User: The target is a peptidyl-tRNA hydrolase from Protostomia: MSLVQYVVVRGDLNWPVGALIAQGCHSCVSAIVSNLSDEKTREYINALDSMHKVVLKAENAEQLSELSKVLTENEIPFYCWTEQPENIKTCLATVPREKSVLSKYFKQFKLFQ

The starting antibody Fv, with VH and VL each numbered sequentially, is: VH: QVQLVQSGAEVKKPGSSVKVSCKASGGDFSRATISWVRQAPGQGLEWMGWISVRYGGANYAQKFQGRVIITADESSNTAYMELNSLKSEDTAVYYCAKLITTPRITGHVRTYDVRFIWGQGTMVTVSS VL: DIVLTQTPLSLPVSLGDQASISCRSSQSLVDINGNTYLHWYLQKPGQSPKLLIYKVSNRDSGVPDRFSGSGSGTDFTLKISRVEAEDLGVYFCSQNLDGPVRTFGAGTKLELK

Backbone model:
């Protein structure tokens, strides 16, 4: 029904909340801008009042790496942000899809609280 | 030009602590990432941890978790590494290092040139 | 953690020889964007490490063209086409796939026969 981005943020960095929010922003914008030819992406940005995101926590870099491998194998585009100069993968955001398409790949993650 | 200058050599007794300083000149320290690496005599390089100056978060190698504290002081452009509960096997040269990344100008900005700048090293000797 | 295994640990040479040093990673050092985070350092006696090659094959500023790096994924090689006296010392590979500095190989001592 509504389109959603799944957003997985590193929770193990001991960074301020504002810095972590910025990582989510970087990754989400990058996922959209890198996929403007994608029909669901265009639908998502054309309905700004309906944008939805699910924000989850990764406990380490390996969880993001394994997630990216699974999404690649299942042909789900995403963007994984690398923060410089730290050179750390900080956040992964999917392209917009229906929740029923995405949710099965994210069962291992908890909500970011 | 970016330069890292470390504090002088120290001789310590087992059970004590040492705090090594790393003063940066050149570049923007507030956006720096400072890493600490040690090298025991005749041995290889061993990563200890790093700090993001702007974010204040330090990350530690598992081996040093609980014994090492890495901090930064923006007012003096200086990073610090404190190692507690010293043992004889902590005798080593301690280095600070800074990673510098520069975006490549190639049309796509997803790649970076990298440079590592190292301090001169600080010998810490732990003996009874 | 990612383990870097260097071979050989000692490499005796004559001046003018070609030298070849291997570094093998326990995991791929290629990130999802295609960047490969393998670097080479030279440490001369009494000195701090000095960067030679970053990201597999890029020479740092001022590094002579007799140094070249190659490899992919998990297997990497540093070559010195004609060894000079100033090249003697210990060579380390290093990776920073996640973070500014992470792990190092054990080192390869380049020394005269």

Reply: All structures and binding effects discussed here are computed predictions, not laboratory measurements.

User: Does VH Y55I + VL D98W weaken or strengthen the binder's grip on the target?

Reply: It greatly weakens the predicted grip. Originally, VH Tyr55 rests against the target's Trp15, Pro16, Ala19 and Glu86 and hydrogen-bonds to Glu83, while VL Asp98 forms a salt bridge with the target's Arg10. The changes remove an aromatic ring and a negative charge, but the mutant cannot be placed reliably, so its contacts are unknown.

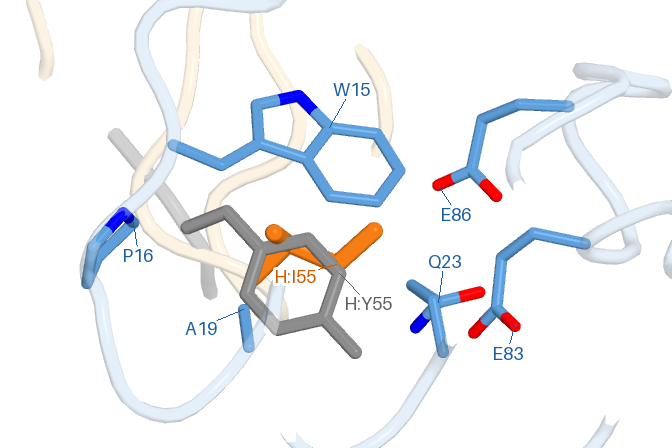
VH Y55I near the target's Trp15, Pro16 and Glu83, with the old side chain gray, the new one orange and target residues blue. Throughout, dashed lines are the polar contacts of just the one model drawn; the description keeps to bonds found in a majority of the models.

User: What happens to binding in the VH T106V + VL N33D mutant?

Reply: Predicted binding goes up, and this becomes the working design. Neither new side chain holds a steady target contact, so the cause is unclear. Elsewhere, VH Arg31 now meets the target's Pro85, and VH Ala58 and Asn59 gain hydrogen bonds to its Asn14 and Leu13, though contacts with its Gln84 and Asn87 are lost.

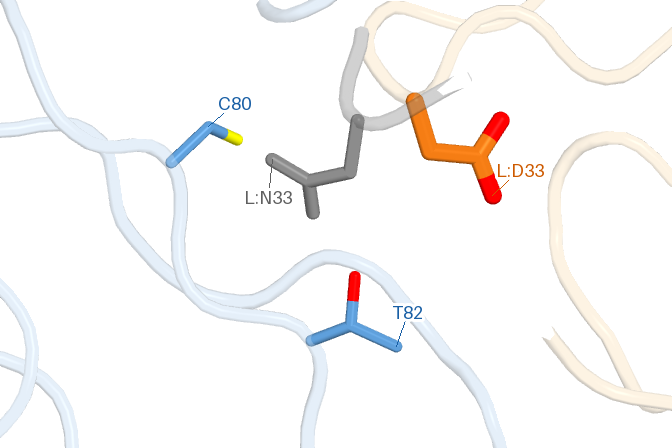
VL N33D near the target's Cys80 and Thr82.

User: Say whether VH R54H + VH V114I hurts or helps binding.

Reply: It hurts predicted binding. VH Arg54 forms salt bridges with the target's Glu83 and Glu86 and hydrogen-bonds to its Gln84 backbone. Histidine, shorter and mostly uncharged, only brushes that loop. The lost charge pairing probably outweighs the closer fit of VH Ile114 against the target's Asn87.

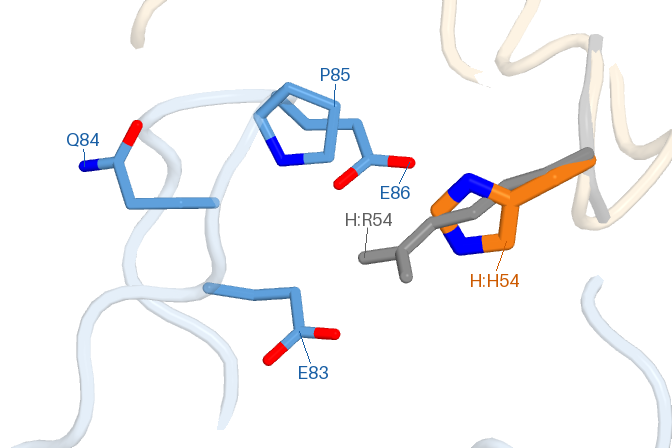
VH R54H near the target's Glu83, Gln84 and Glu86.

User: Does VH T101H + VL D31R bind better or worse than the working design?

Reply: Far worse, by prediction. VH residue 101 trades contact with the target's Asn87 for hydrogen bonds to its Gln84 and Pro85. VL Arg31 reaches the target's Asn87 backbone, but the salt bridge from VL Asp31 to the target's Lys89 is gone. Putting a positive charge near that lysine is a plausible cause.

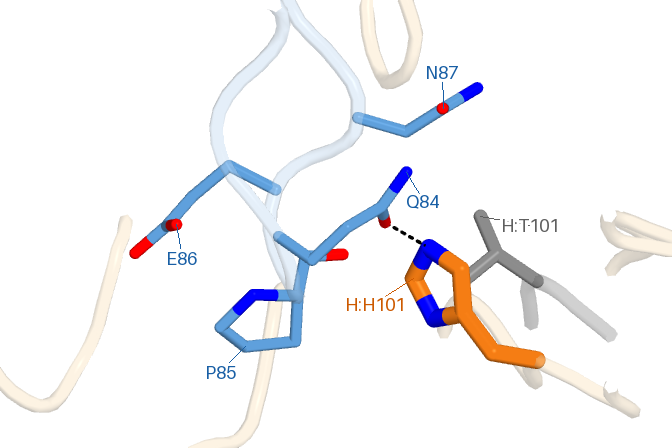
VH T101H near the target's Gln84, Pro85 and Asn87.

User: How is the thermodynamic favourability of binding affected by VH W50L + VL Q27H?

Reply: It is predicted to go down. The broad ring of VH Trp50 lies against the target's Ile88, which leucine hardly reaches. VL His27 adds a hydrogen bond to the target's Glu66, apparently too little to replace that hydrophobic packing.

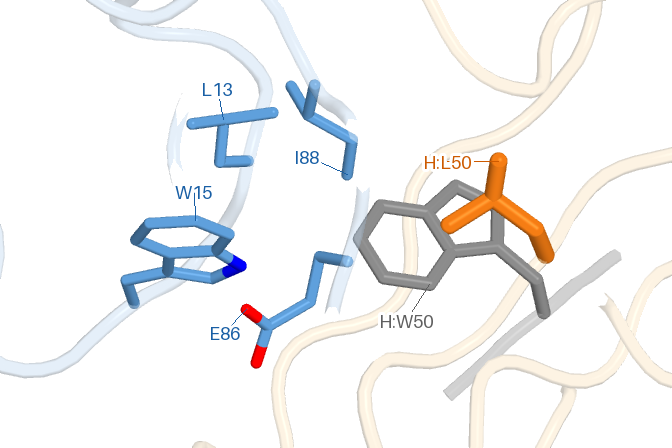
VH W50L near the target's Glu86 and Ile88.

User: How would VH Y55T + VH L99F change engagement with the target?

Reply: It weakens modelled engagement. VH Thr55 touches and hydrogen-bonds to the target's Trp15, but loses tyrosine's reach to Pro16, Ala19, Glu83 and Glu86. In CDR-H3, VH Phe99 meets the target's Asn87 where leucine meets Glu86. The reduced coverage at VH 55 may be the cost, though either change could contribute.

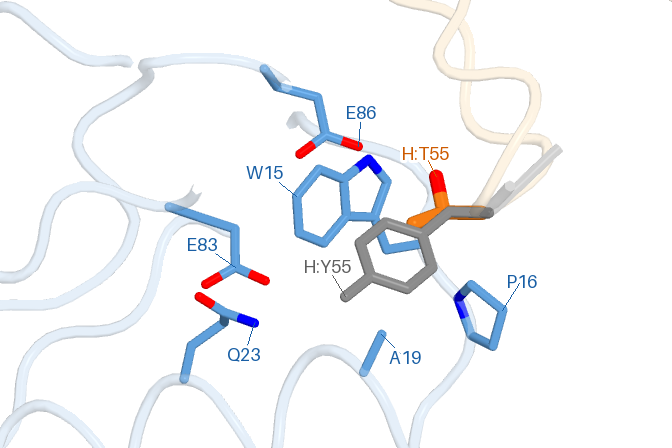
VH Y55T near the target's Trp15, Pro16 and Ala19.

User: Does VH V114Q + VL G99H weaken or strengthen the grip?

Reply: It weakens the predicted grip. VH Gln114 hydrogen-bonds to the target's Asn87, and VL His99 contacts its Glu86, Asn87 and Ile88. However, the backbone-to-backbone hydrogen bond between VL Gly99 and the target's Asn87 disappears. Glycine's small size may be what lets the two main chains meet.

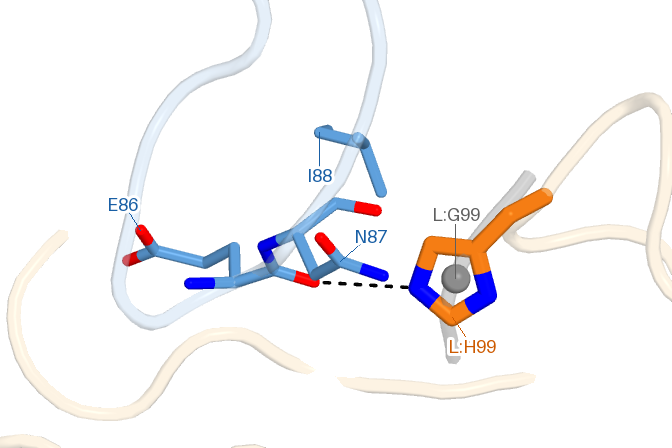
VL G99H near the target's Glu86, Asn87 and Ile88.

User: What happens to binding with VL D31L + VL D98Q?

Reply: It likely drops sharply. Both salt bridges vanish, from VL Asp31 to the target's Lys89 and from VL Asp98 to its Arg10. VL Leu31 finds no steady partner, and VL Gln98 hydrogen-bonds to the target's Ser65 instead. Neutral side chains seem poor matches for these basic residues.

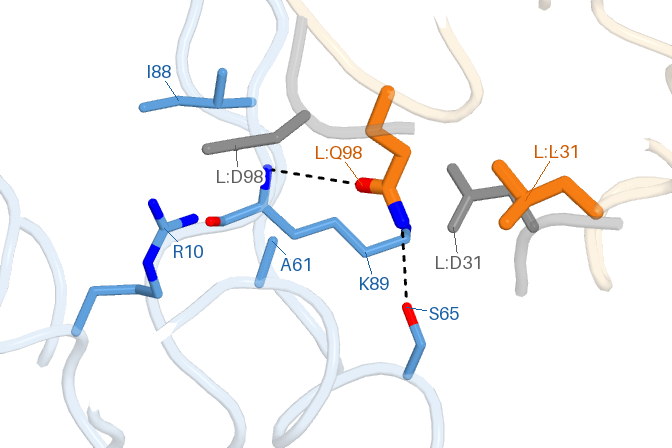
VL D31L + VL D98Q near the target's Arg10, Ser65 and Lys89.

User: Does VH G57I + VH Y112I hurt or help?

Reply: It hurts, according to the prediction. VH Ile57 presses on the target's Trp15, which glycine only skims, while neighbouring VH Tyr55 loses its contacts with the target's Glu83 and Glu86. VH Ile112 largely gives up tyrosine's contact with the target's Gln84. Extra bulk in CDR-H2 or the missing ring in CDR-H3 could be responsible.

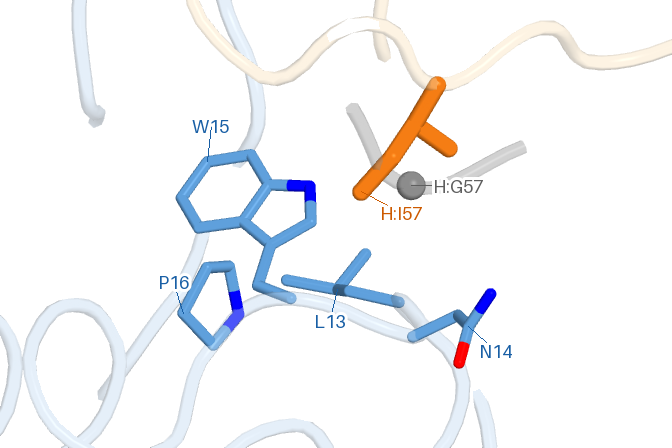
VH G57I near the target's Leu13, Asn14 and Trp15.

User: Tell me whether VH Y55P + VH L99Q leaves binding better or worse.

Reply: Predicted binding is much worse, and no dependable bound arrangement emerges. Proline cannot mimic the reach of VH Tyr55 across the target's Trp15, Pro16 and Ala19, and may distort CDR-H2. Glutamine also puts a polar group where VH Leu99 lies against the target's Glu86. Their effects cannot be separated.

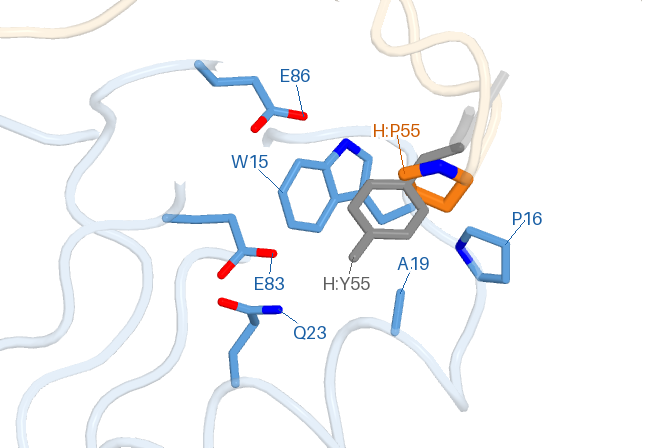
VH Y55P near the target's Trp15, Pro16 and Ala19.

User: How does VL S28D + VL D98E affect the favourability of binding?

Reply: It is predicted to stay about the same, and the working design is kept. VL residue 28 has no steady target contact either way. VL Glu98 preserves the salt bridge to the target's Arg10 while losing contact with Ala61 and Ile88, suggesting that charge matters more here than exact length.

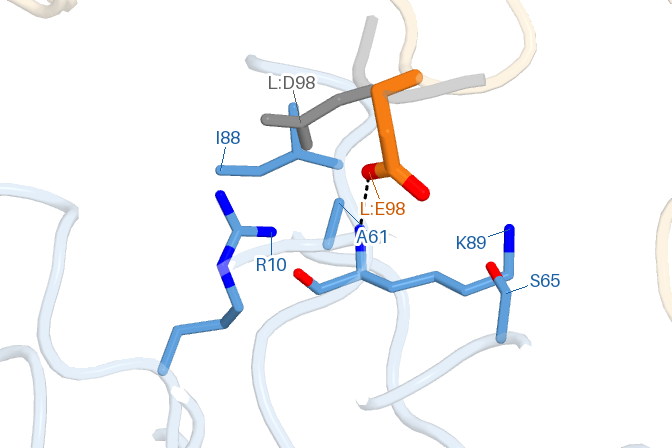
VL D98E near the target's Arg10, Ala61 and Ile88.

User: How would VH T33V + VH G57A change engagement?

Reply: It strengthens predicted engagement, and both changes enter the working design. Valine swaps threonine's hydroxyl for a methyl, and VH Val33 settles against the target's Pro85 and Glu86, previously only grazed. VH Ala57 adds a methyl against the target's Asn14. These modest additions may improve the fit. VH Tyr55 again loses the target's Glu83 and Glu86, so those contacts appear dispensable.

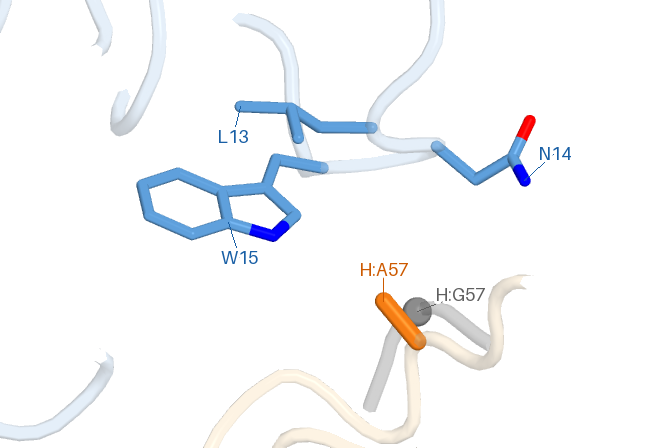
VH G57A near the target's Leu13, Asn14 and Trp15.

User: Does VH Y55D + VH Y112L strengthen or weaken the grip?

Reply: It severely weakens the predicted grip, leaving no trustworthy model of the complex. VH Tyr55 covers the target's largely nonpolar Trp15, Pro16 and Ala19, with Glu83 nearby, so a short acidic side chain is probably ill suited. VH 112 also loses the ring that rests on the target's Gln84.

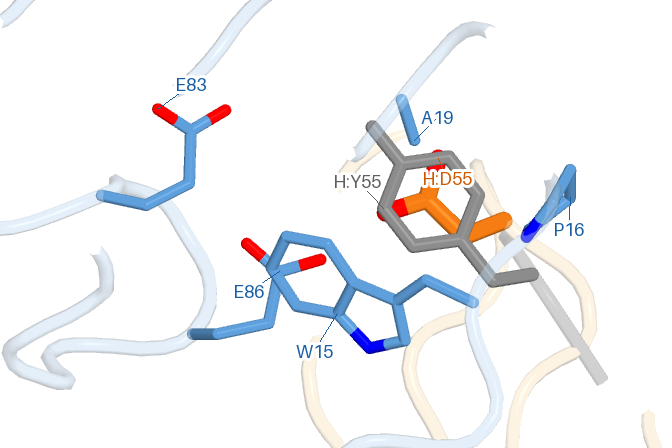
VH Y55D near the target's Trp15, Pro16 and Glu83.

User: What happens to binding in the VH R31S + VL D31L mutant?

Reply: It is expected to fall steeply. Serine retains little of VH Arg31's contact with the target's Pro85. VL Leu31 touches the target's Lys89 but cannot pair with its charge. Both mutants containing this leucine fare very poorly, which points toward the lost salt bridge.

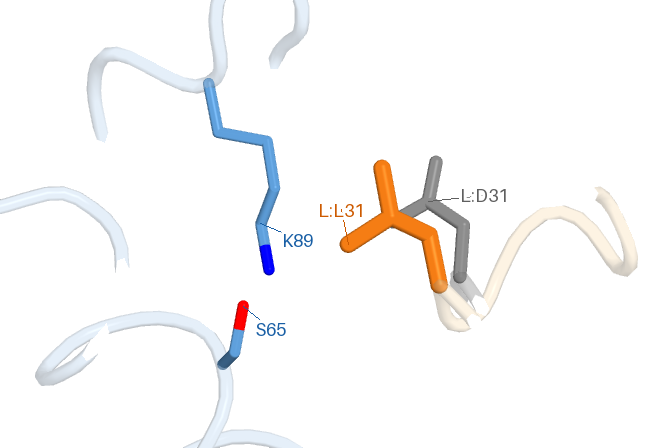
VL D31L near the target's Ser65 and Lys89.

User: Say whether VL S28K + VL D31S helps or hurts.

Reply: It hurts modelled binding. VL residue 28 still has no steady target contact. VL Ser31 offers the target's Lys89 a hydrogen bond in place of a salt bridge, and VL Asp33 takes over the charge pairing. That partial rescue may explain why the loss is milder than in mutants with leucine or arginine at VL 31.

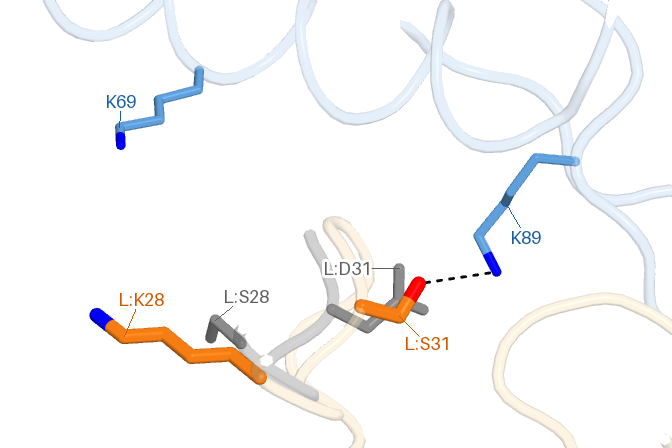
VL S28K + VL D31S near the target's Lys69 and Lys89.

User: Is VH T101A + VH Y112L better or worse than the working design?

Reply: Worse, by prediction. Alanine loses VH Thr101's contact with the target's Asn87 and only skims Gln84. VH Leu112 still meets the target's Gln84, though with a smaller side chain. Both changes may loosen the fit of CDR-H3. Since this mutant shares VH Y112L, that change alone seems unlikely to explain the steeper fall with VH Y55D.

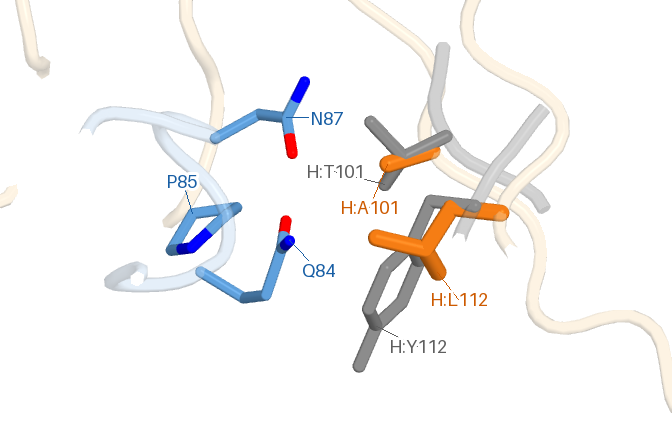
VH T101A + VH Y112L near the target's Gln84, Pro85 and Asn87.

User: How is the favourability of binding affected by VH T111N + VL R102L?

Reply: It is predicted to go up, making this the working design. Neither position contacts the target steadily, before or after. VH Asn59 gains a hydrogen bond to the target's Asn14, and VL Asp98 loses contact with its Ile88. The benefit may be indirect, and the contacts do not settle its source.

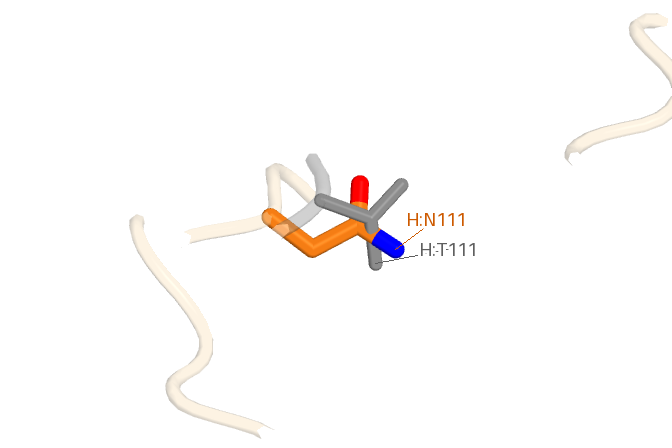
VH T111N, with no target residue close enough to be drawn.

User: Which design is best overall?

Reply: The one carrying VH T33V + G57A + T106V + T111N and VL N33D + R102L. It is predicted to bind far better than the start, with a confidently modelled interface.

Its sequence is: VH: QVQLVQSGAEVKKPGSSVKVSCKASGGDFSRAVISWVRQAPGQGLEWMGWISVRYGAANYAQKFQGRVIITADESSNTAYMELNSLKSEDTAVYYCAKLITTPRIVGHVRNYDVRFIWGQGTMVTVSS VL: DIVLTQTPLSLPVSLGDQASISCRSSQSLVDIDGNTYLHWYLQKPGQSPKLLIYKVSNRDSGVPDRFSGSGSGTDFTLKISRVEAEDLGVYFCSQNLDGPVLTFGAGTKLELK

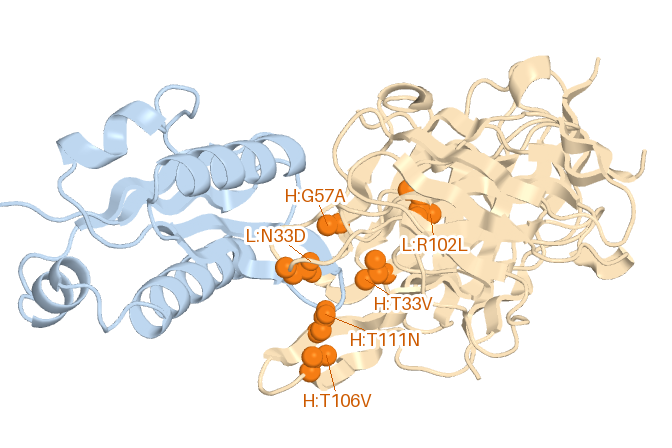
The final complex, with the target pale blue, the binder pale orange and side chains that differ from the start as orange spheres.

User: What does this target want from a binder?

Reply: The predictions favor matching charges around the target's stretch from Glu83 to Lys89: arginine at VH 54 for Glu83 and Glu86, and aspartate at VL 31 for Lys89. The target's Arg10 suits either aspartate or glutamate at VL 98.

They also favor aromatic rings, with VH Tyr55 on the target's Trp15, Pro16 and Ala19, VH Trp50 on its Ile88, and VH Tyr112 on its Gln84. Compact residues suit the close approaches: VH Val33 at the target's Pro85, VH Ala57 at its Asn14, and VH Thr101 and VL Gly99 at its Asn87.

They disfavor neutralizing or reversing those charges, replacing the rings with smaller side chains, and adding much bulk at VH 57 or VL 99, even when new contacts form. Because every change comes paired with another, these preferences for individual positions remain inferences.